A binding site built from a strand edge, a helix and loops poses a mixed chemical problem: backbone groups need hydrogen-bond partners, greasy side chains need cover, and nearby charges must be accommodated. Here the site belongs to SLC9A3R2 from Caligidae, possibly a single domain of it, and the binder is an 81-residue miniprotein. All structures and binding outcomes below are computer predictions, not measurements.

Target: MVKIEGKPRLCKIVIWPDFDGYGFNLHAEKSRPGQYVGKVDEGSPAEAAGLREGDRIIEVNGYNISTENHKQVVSRIKSILNETSLLVVDSETERIYKESGLVISNEDAIEISAQRDEIEIEDEDRKSLESNTSSLDKVFFTS

Starting binder: MEIIVRFPEELSFDEETRIISRELIRELGLEEYLEEYRRRKREEGEEPTEDDELEEILLGYSSDYYFGKGGEARITVPELQ

Structure prediction before any mutation:
């Protein structure tokens, strides 16, 4: 029996002040179902959020993209200023889910946020009792 | 060969992208591919627009959209002599 060792990943990618964009490619081919993560730049927000080349993208910002074309998915990734959340699955995990009759969903996903900002800088003023909805929240992920 | 085409920030192709795409169709000999695409769409009861055809060219060959400064699509095509 194949063990379920992988899980879908919810990669929350946030723009960094010192990096241009998210640092990954969206790959799509007409003859192949789905849209995939292409090259992921080293040292990028995408890499820090756990994106890997070859990941299949299932949801963008909470919306399933199975019926959307390349242009529509690009627009979704850009739709929220300075951040995007991708529910992804690698090919082996997708195969196991399909063989097991399991639905790939956010509820099963391991949540990953960019870790670079937690390692280098803690902004403790932004975590004071005076909460601001405009602040960028930094979270470290737990596994 | 890798060809880079800028995707528009909005929902339609800008005129520069259309011009570049028409040149690509001519240079790479993609007219037969588009004729077949049109045939299939018409058999389905649809009449493709120019934007539909451009999207088909861009998505019908392997395409990567880079999420960084500039926002670009890449088309990888076989080398032709």
């Amino acid at each position: 029996m194949v063990k379920i060792e992988g899980k879908p990943r919810l990669c929350k990618i946030v723009i960094w002040p010192d990096f241009d964009g998210y640092g990954f490619n969206l790959h799509a081919e007409k003859s192949r179902p789905g849209q995939y993560v292409g090259k992921v730049d080293e040292g990028s927000p995408a890499e820090a959020a756990g994106l890997r080349e070859g990941d299949r993208i299932i949801e963008v910002n909470g919306y399933n993209i199975s019926t959307e074309n390349h242009k529509q998915v690009v627009s979704r990734i850009k739709s929220i200023l300075n951040e995007t959340s991708l529910l992804v699955v690698d090919s082996e995990t997708e195969r196991i889910y399909k063989e097991s009759g399991l639905v790939i969903s956010n509820e099963d996903a391991i949540e990953i946020s960019a870790q670079r900002d937690e390692i280098e800088i803690e902004d403790e003023d932004r975590k004071s009792l005076e909460s601001n909805t405009s602040s960028l929240d930094k979270v470290f992920f737990t596994s | 060969m890798e060809i880079i085409v800028r995707f528009p920030e909005e929902l339609s192709f800008d005129e520069e992208t259309r011009i570049i795409s028409r040149e690509l169709i001519r240079e790479l000999g993609l007219e037969e591919y588009l004729e077949e695409y049109r045939r299939r769409k018409r058999e389905e009861g649809e009449e493709p627009t120019e934007d539909d055809e451009l999207e088909e060219i861009l998505l019908g060959y392997s395409s990567d959209y880079y999420f960084g400064k500039g926002g670009e699509a890449r088309i990888t095509v076989p080398e032709l002599q």

Initially, the binder's second strand and the loop before it pair with the target's backbone, from target Tyr22 to Ala28. Each variant is built on and compared with the baseline, the best design so far. Mutated residues are always the binder's.

Problem: Loop glutamate 10 has no steady target contact. Tell me if mutating glutamate 10 to arginine compromises predicted binding.

Solution: It doesn't; it strengthens predicted binding, and this variant becomes the baseline. Arg10 makes no steady contact either, but the pose shifts. Binder Glu55 gains a salt bridge to target Lys78, Glu56 meets target Lys71, and Ser62 hydrogen-bonds to target His70, while Asp64 stops resting against target His27. The benefit is presumably indirect.

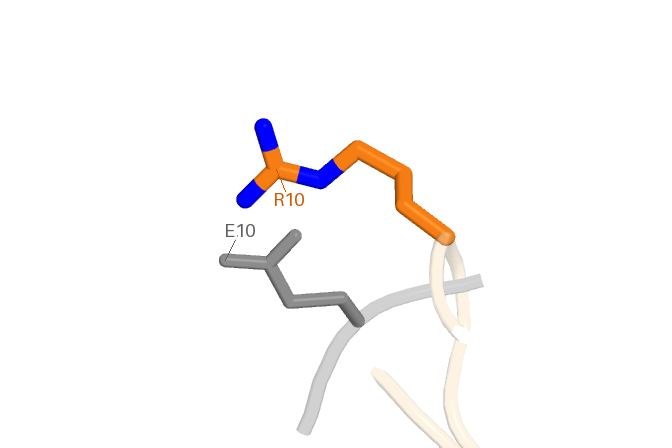
Glutamate 10 to arginine, old binder overlaid on the new pose, with old side chain gray and new orange; target residues, otherwise blue, are too distant to appear. Throughout, dashed lines are the polar contacts of just the one model drawn; the discussion ignores those that don't recur across predictions.

Problem: Glutamate 27, in the first helix, has no lasting target contact. Is the glutamate 27 to arginine variant a poorer predicted binder than the baseline?

Solution: Yes, a poorer predicted binder, with no reliable pose. The contacts do not explain why.

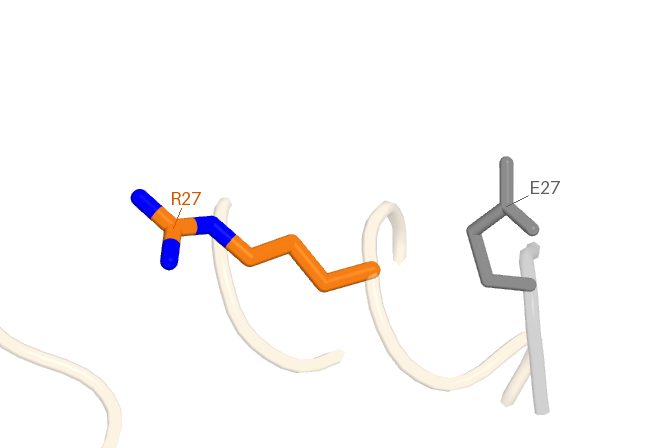
Glutamate 27 to arginine, overlaid on the baseline pose, with no target residue nearby.

Problem: Threonine 17 (first helix) and tyrosine 61 (third helix) lack steady target contacts. Does mutating threonine 17 to methionine and tyrosine 61 to phenylalanine leave predicted binding intact?

Solution: No, it impairs predicted binding, and the pose becomes uncertain. Both mutations remove hydroxyls, but no known contact accounts for the loss on this baseline.

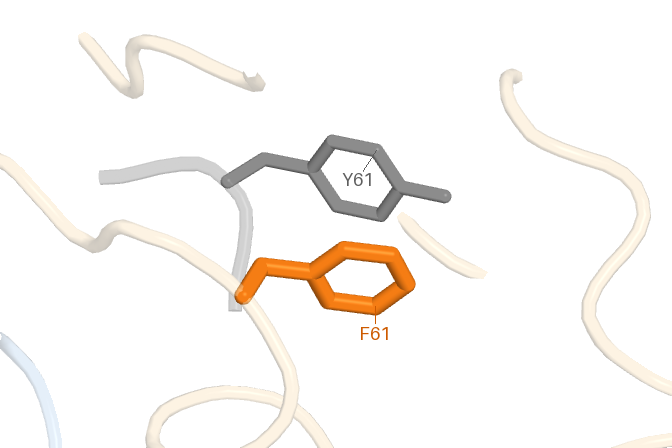
Tyrosine 61 to phenylalanine, overlaid on the baseline pose, with no target residue nearby.

Problem: Isoleucine 4, in the first strand, has no steady contact, while loop lysine 69 lies against target Asp20. Does mutating isoleucine 4 to leucine and lysine 69 to glutamine improve predicted binding, or is it a liability?

Solution: It's a large predicted liability, leaving no dependable pose. Losing a positive charge beside the aspartate may be responsible, though the two mutations are not separated.

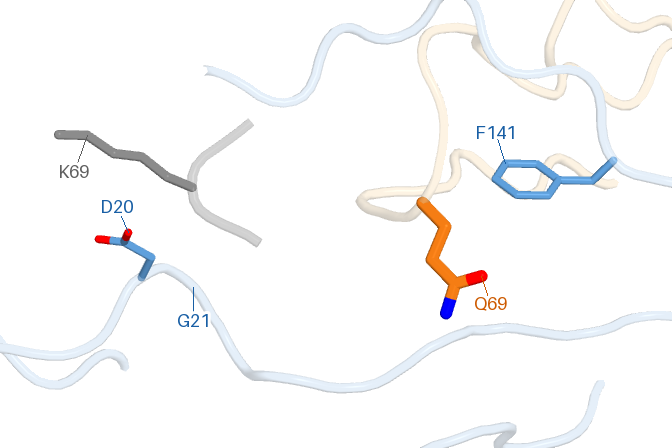
Lysine 69 to glutamine, overlaid on the baseline pose, with target Asp20, Gly21 and Phe141.

Problem: In the second strand, tyrosine 65 pairs with target Leu26, touches Val74 and hydrogen-bonds to Lys78. Tyrosine 66 covers target Gly23, Phe24, Asn25 and Asp41, hydrogen-bonding to the last. Could you advise whether mutating isoleucine 4 to tryptophan, tyrosine 65 to methionine and tyrosine 66 to asparagine weakens or strengthens the modelled grip?

Solution: It weakens the modelled grip, and no trustworthy pose emerges. Removing two broad rings and their hydroxyls plausibly costs packing and hydrogen bonds, although the bulky tryptophan may contribute.

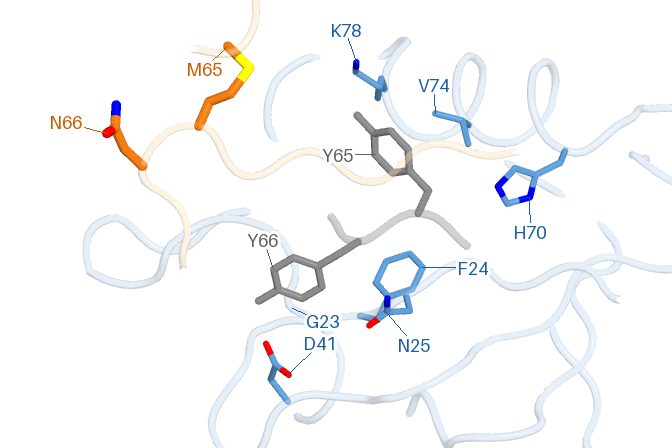
Tyrosine 65 to methionine and tyrosine 66 to asparagine, overlaid on the baseline pose, near target Asn25, Asp41, Val74 and Lys78.

Problem: Isoleucine 3, in the first strand, has no steady contact; tyrosine 66 still reaches target Asp41. Tell me if mutating isoleucine 3 to valine and tyrosine 66 to methionine compromises predicted binding.

Solution: Yes, predicted binding is compromised, and the pose is unresolved. Neither methionine nor asparagine reproduces a flat ring tipped with a hydroxyl, which suggests Tyr66 matters, though neither is tested alone.

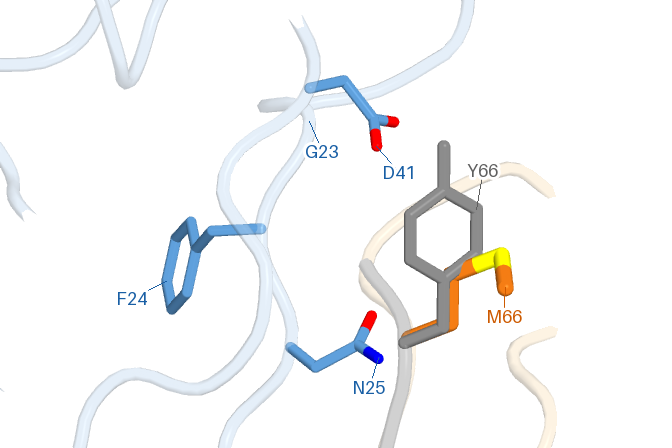
Tyrosine 66 to methionine, with target Gly23, Phe24, Asn25 and Asp41.

Problem: Loop serine 62 hydrogen-bonds to target His70. Is the serine 62 to alanine variant a poorer predicted binder?

Solution: Yes, it is predicted to be poorer, and cannot be placed reliably. The hydroxyl may help support the interface in this particular baseline.

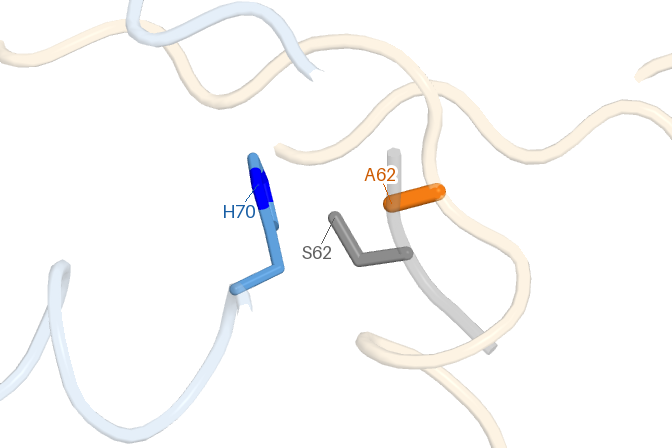
Serine 62 to alanine, with target His70.

Problem: Glutamate 2 (first strand) and aspartate 14 (first helix) lack steady contacts; glutamate 56 (third helix) forms a salt bridge with target Lys71. Does mutating glutamate 2 to aspartate, aspartate 14 to glutamate and glutamate 56 to aspartate leave predicted binding intact?

Solution: No, predicted binding suffers, with no settled pose. Charge is conserved, so length may matter: Asp56 might fall short of the lysine. The other mutations cannot be excluded.

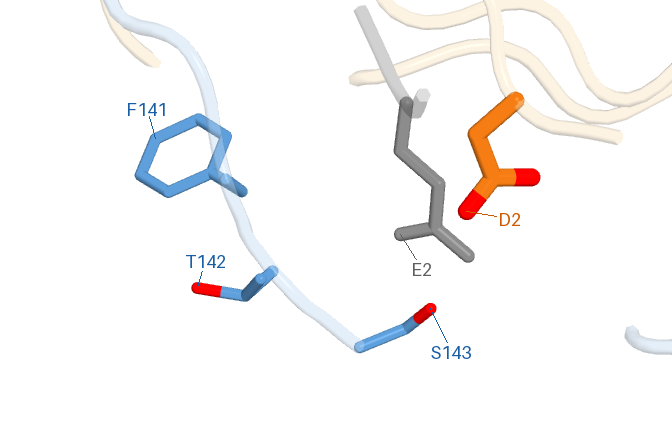
Glutamate 2 to aspartate, overlaid on the baseline pose, with target Phe141, Thr142 and Ser143.

Problem: Second-strand aspartate 64 touches and hydrogen-bonds to target Asn25; lysine 69 adjoins target Asp20. Does mutating aspartate 64 to asparagine and lysine 69 to glutamate improve predicted binding, or is it a liability?

Solution: It's a severe predicted liability, without a credible pose. Glu69 would put like charges together, making it the likelier cause.

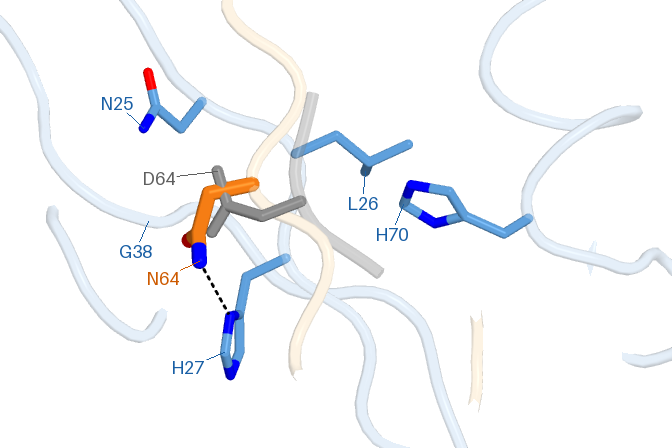
Aspartate 64 to asparagine, with target Asn25, His27 and His70.

Problem: Loop serine 63 hydrogen-bonds through its backbone to target His27 and Ala28. Would mutating serine 63 to threonine weaken or strengthen the modelled grip?

Solution: It weakens the modelled grip and leaves the pose in doubt. A larger side chain may disturb the backbone geometry these bonds need.

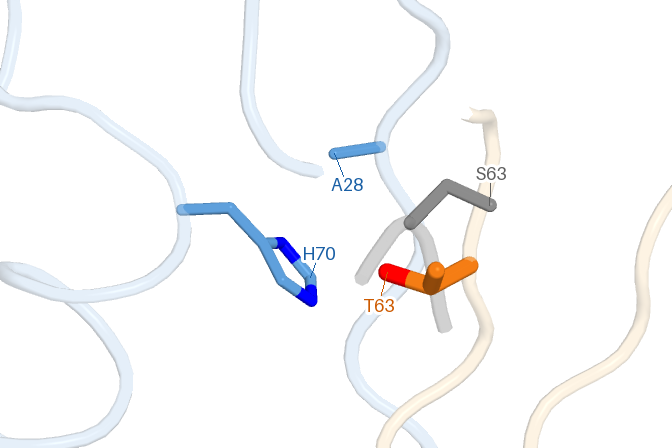
Serine 63 to threonine, with target Ala28 and His70.

Problem: Third-helix leucine 58 has no steady contact, and aspartate 64 engages target Asn25. Tell me if mutating leucine 58 to phenylalanine and aspartate 64 to asparagine compromises predicted binding.

Solution: It doesn't; predicted binding strengthens greatly, and both mutations enter the baseline. Phe58 rests on target Lys71, and Asn64 touches and hydrogen-bonds to target His27. Binder Phe13 now covers target Lys71, Val74 and Ser75, while the Glu55 and Glu56 salt bridges disappear. Aromatic cover of the target helix, including the lysine's hydrocarbon stem, probably helps, but neither mutation earns sole credit. Asn64's presence here reinforces suspicion of Glu69 earlier.

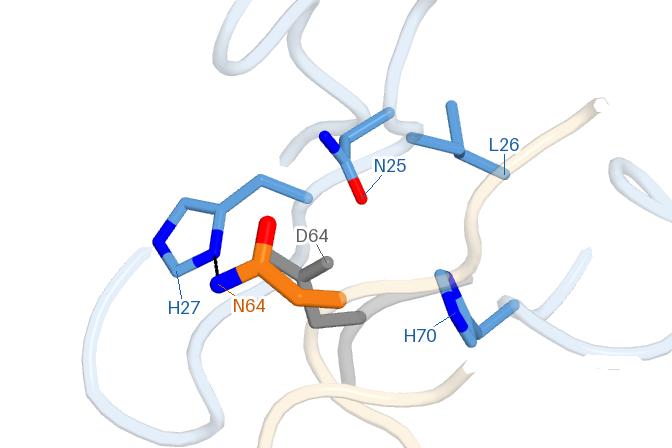
Aspartate 64 to asparagine, with target Asn25, Leu26, His27 and His70.

Problem: Threonine 17 now touches target Lys71; tyrosine 61 still has no steady contact. Is the variant with threonine 17 to methionine and tyrosine 61 to phenylalanine a poorer predicted binder than this baseline?

Solution: No, it is a better predicted binder, and both mutations are kept. Met17 only grazes target Lys71, and Phe61 makes no steady contact. Binder Glu55 gains a salt bridge to target Lys71, Phe58 reaches target His70 and Asn64 touches target Asn25, while Ser62 loses its backbone bond to target His70. This pair lost earlier, so its effect seems indirect and dependent on its surroundings.

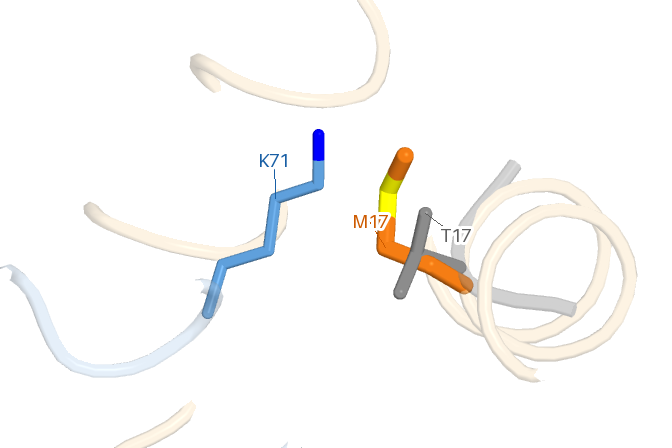
Threonine 17 to methionine, with target Lys71.

Problem: Second-strand phenylalanine 67 bonds to the backbone of target Tyr22, Gly23 and Phe24, and nestles among Tyr22, Phe24, Leu26, Val74, Ile77 and Lys78. Lysine 69 touches target Asp20; third-strand alanine 73 has no steady contact. Does mutating phenylalanine 67 to leucine, lysine 69 to glycine and alanine 73 to serine leave predicted binding intact?

Solution: No, it badly impairs predicted binding. Leu67 keeps the backbone bonds but misses target Leu26 and Val74, and binder Phe13 leaves target Lys78. Gly69 forms a backbone bond with target Asp20; Ser73 gains nothing. An underfilled pocket and the missing positive charge are both plausible causes.

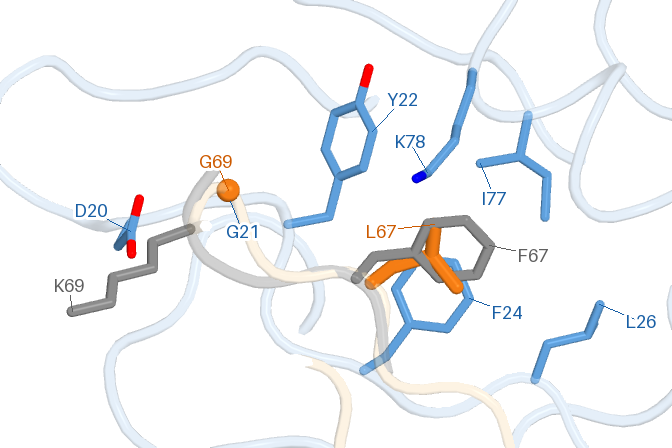
Phenylalanine 67 to leucine and lysine 69 to glycine, with target Asp20, Phe24, Leu26 and Ile77.

Problem: In the third helix, glutamate 55 forms a salt bridge with target Lys71, and leucine 59 covers target Asn69, His70 and Lys71. Does mutating glutamate 55 to histidine and leucine 59 to asparagine improve predicted binding, or is it a liability?

Solution: It's a predicted liability. His55 touches target Lys71 without the salt bridge. Asn59 still touches target Asn69 but trades its other packing for hydrogen bonds to the backbone of target His70 and Lys71. These apparently cannot repay the lost charge pairing and greasy cover.

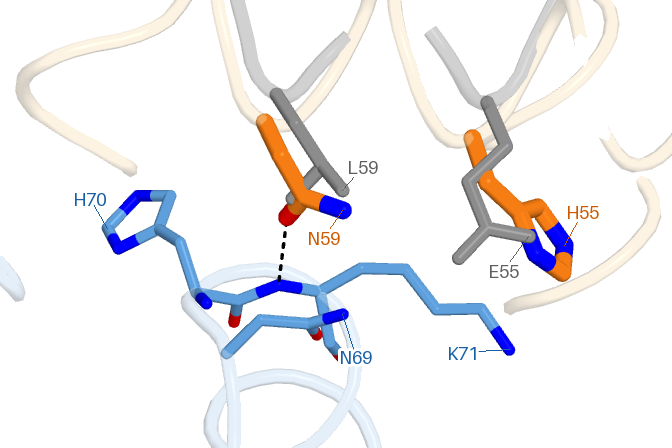
Leucine 59 to asparagine and glutamate 55 to histidine, with target Asn69, His70 and Lys71.

Problem: Phenylalanine 67 fills the pocket between the target's strand and helix. Can you advise whether mutating phenylalanine 67 to glutamine weakens or strengthens the modelled grip?

Solution: It sharply weakens the modelled grip, and no reliable pose remains. This lone mutation isolates the position: a polar amide probably suits the greasy pocket poorly. Together with the leucine variant, it suggests a large hydrophobic ring fits best.

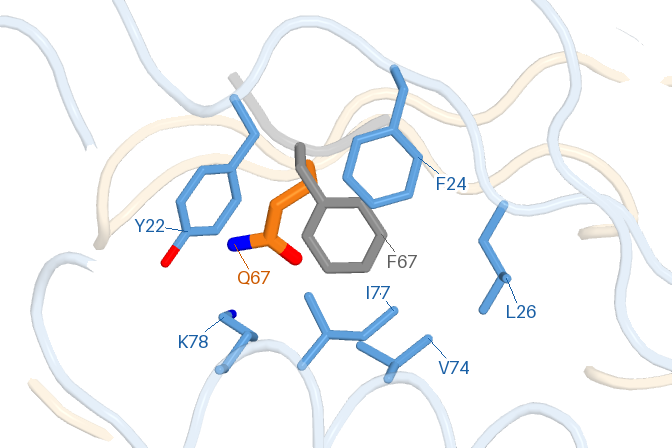
Phenylalanine 67 to glutamine, with target Tyr22, Phe24, Leu26, Val74, Ile77 and Lys78.

Problem: Third-helix glycine 60 just brushes target Lys30, serine 62 scarcely meets target His70, and loop glycine 70 has no steady contact. Tell me if mutating glycine 60 to glutamate, serine 62 to alanine and glycine 70 to asparagine compromises predicted binding.

Solution: It doesn't; it strengthens predicted binding, and all three join the baseline. Glu60 forms a salt bridge with target Lys30, Ala62's backbone bonds to target His70, and Asn70 makes no steady contact. Binder Ser63 and Asn64 lose hydrogen bonds to target His27, and Tyr65 loses its bond to target Lys78. The new salt bridge may outweigh these losses. Ala62, harmful alone earlier, is perhaps tolerated because the serine now contributes little.

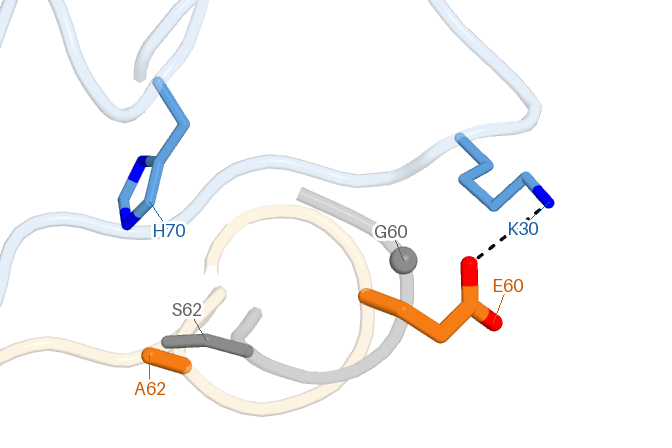
Glycine 60 to glutamate and serine 62 to alanine, with target Lys30 and His70.

Problem: Serine 63 pairs with the backbone of target Ala28, lysine 69 touches target Asp20, and third-strand arginine 74 has no steady contact. Is the variant with serine 63 to tyrosine, lysine 69 to glycine and arginine 74 to tyrosine a poorer predicted binder?

Solution: Yes, a far poorer predicted binder. Tyr63 keeps the backbone bond and adds contact with target His27 and Glu29; Gly69 bonds to target Asp20's backbone; Tyr74 makes no steady contact. Binder Asn64 regains its bond to target His27, and Tyr65 to target Lys78. These gains do not explain the decline. Losing Lys69 is a suspect, since every variant lacking it fares far worse, though always alongside other mutations.

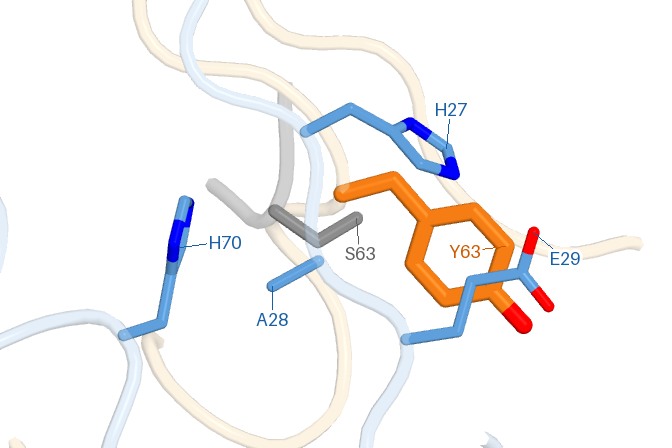
Serine 63 to tyrosine, with target His27, Ala28, Glu29 and His70.

The best design overall carries Arg10, Met17, Phe58, Glu60, Phe61, Ala62, Asn64 and Asn70. It is predicted to bind far better than the start, with a confidently modelled interface.

Final binder: MEIIVRFPERLSFDEEMRIISRELIRELGLEEYLEEYRRRKREEGEEPTEDDELEEIFLEFASNYYFGKNGEARITVPELQ

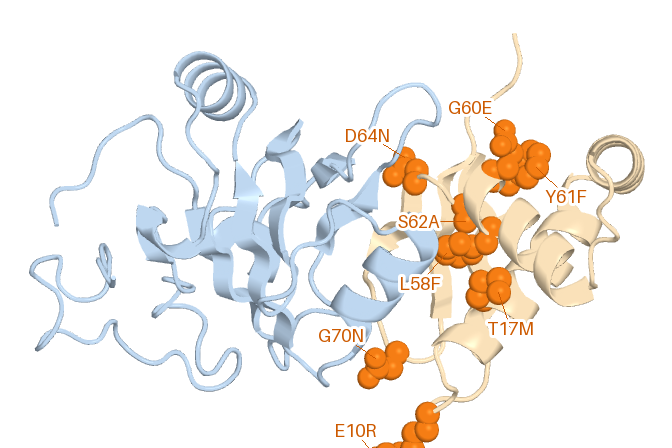
The final complex, target pale blue and binder pale orange, with side chains that differ from the start as orange spheres.

The predictions favor backbone pairing through binder positions 63, 65 and 67, with Phe67 filling the hydrophobic pocket. They favor tyrosines at 65 and 66, the latter reaching target Asp41, a small serine at 63, and probably a positive Lys69 beside target Asp20. Around target Lys71 and Val74, they favor hydrophobic cover from binder Phe13, Met17, Phe58 and Leu59. Acidic side chains complete the rim: binder Asp14 and Glu55 pair with target Lys71, Glu16 with target Lys78, and Glu60 with target Lys30. The predictions argue against shrinking the ring at 67 or making it polar, replacing Tyr66 or Lys69, enlarging Ser63, and trading away the acid at 55 together with the leucine at 59.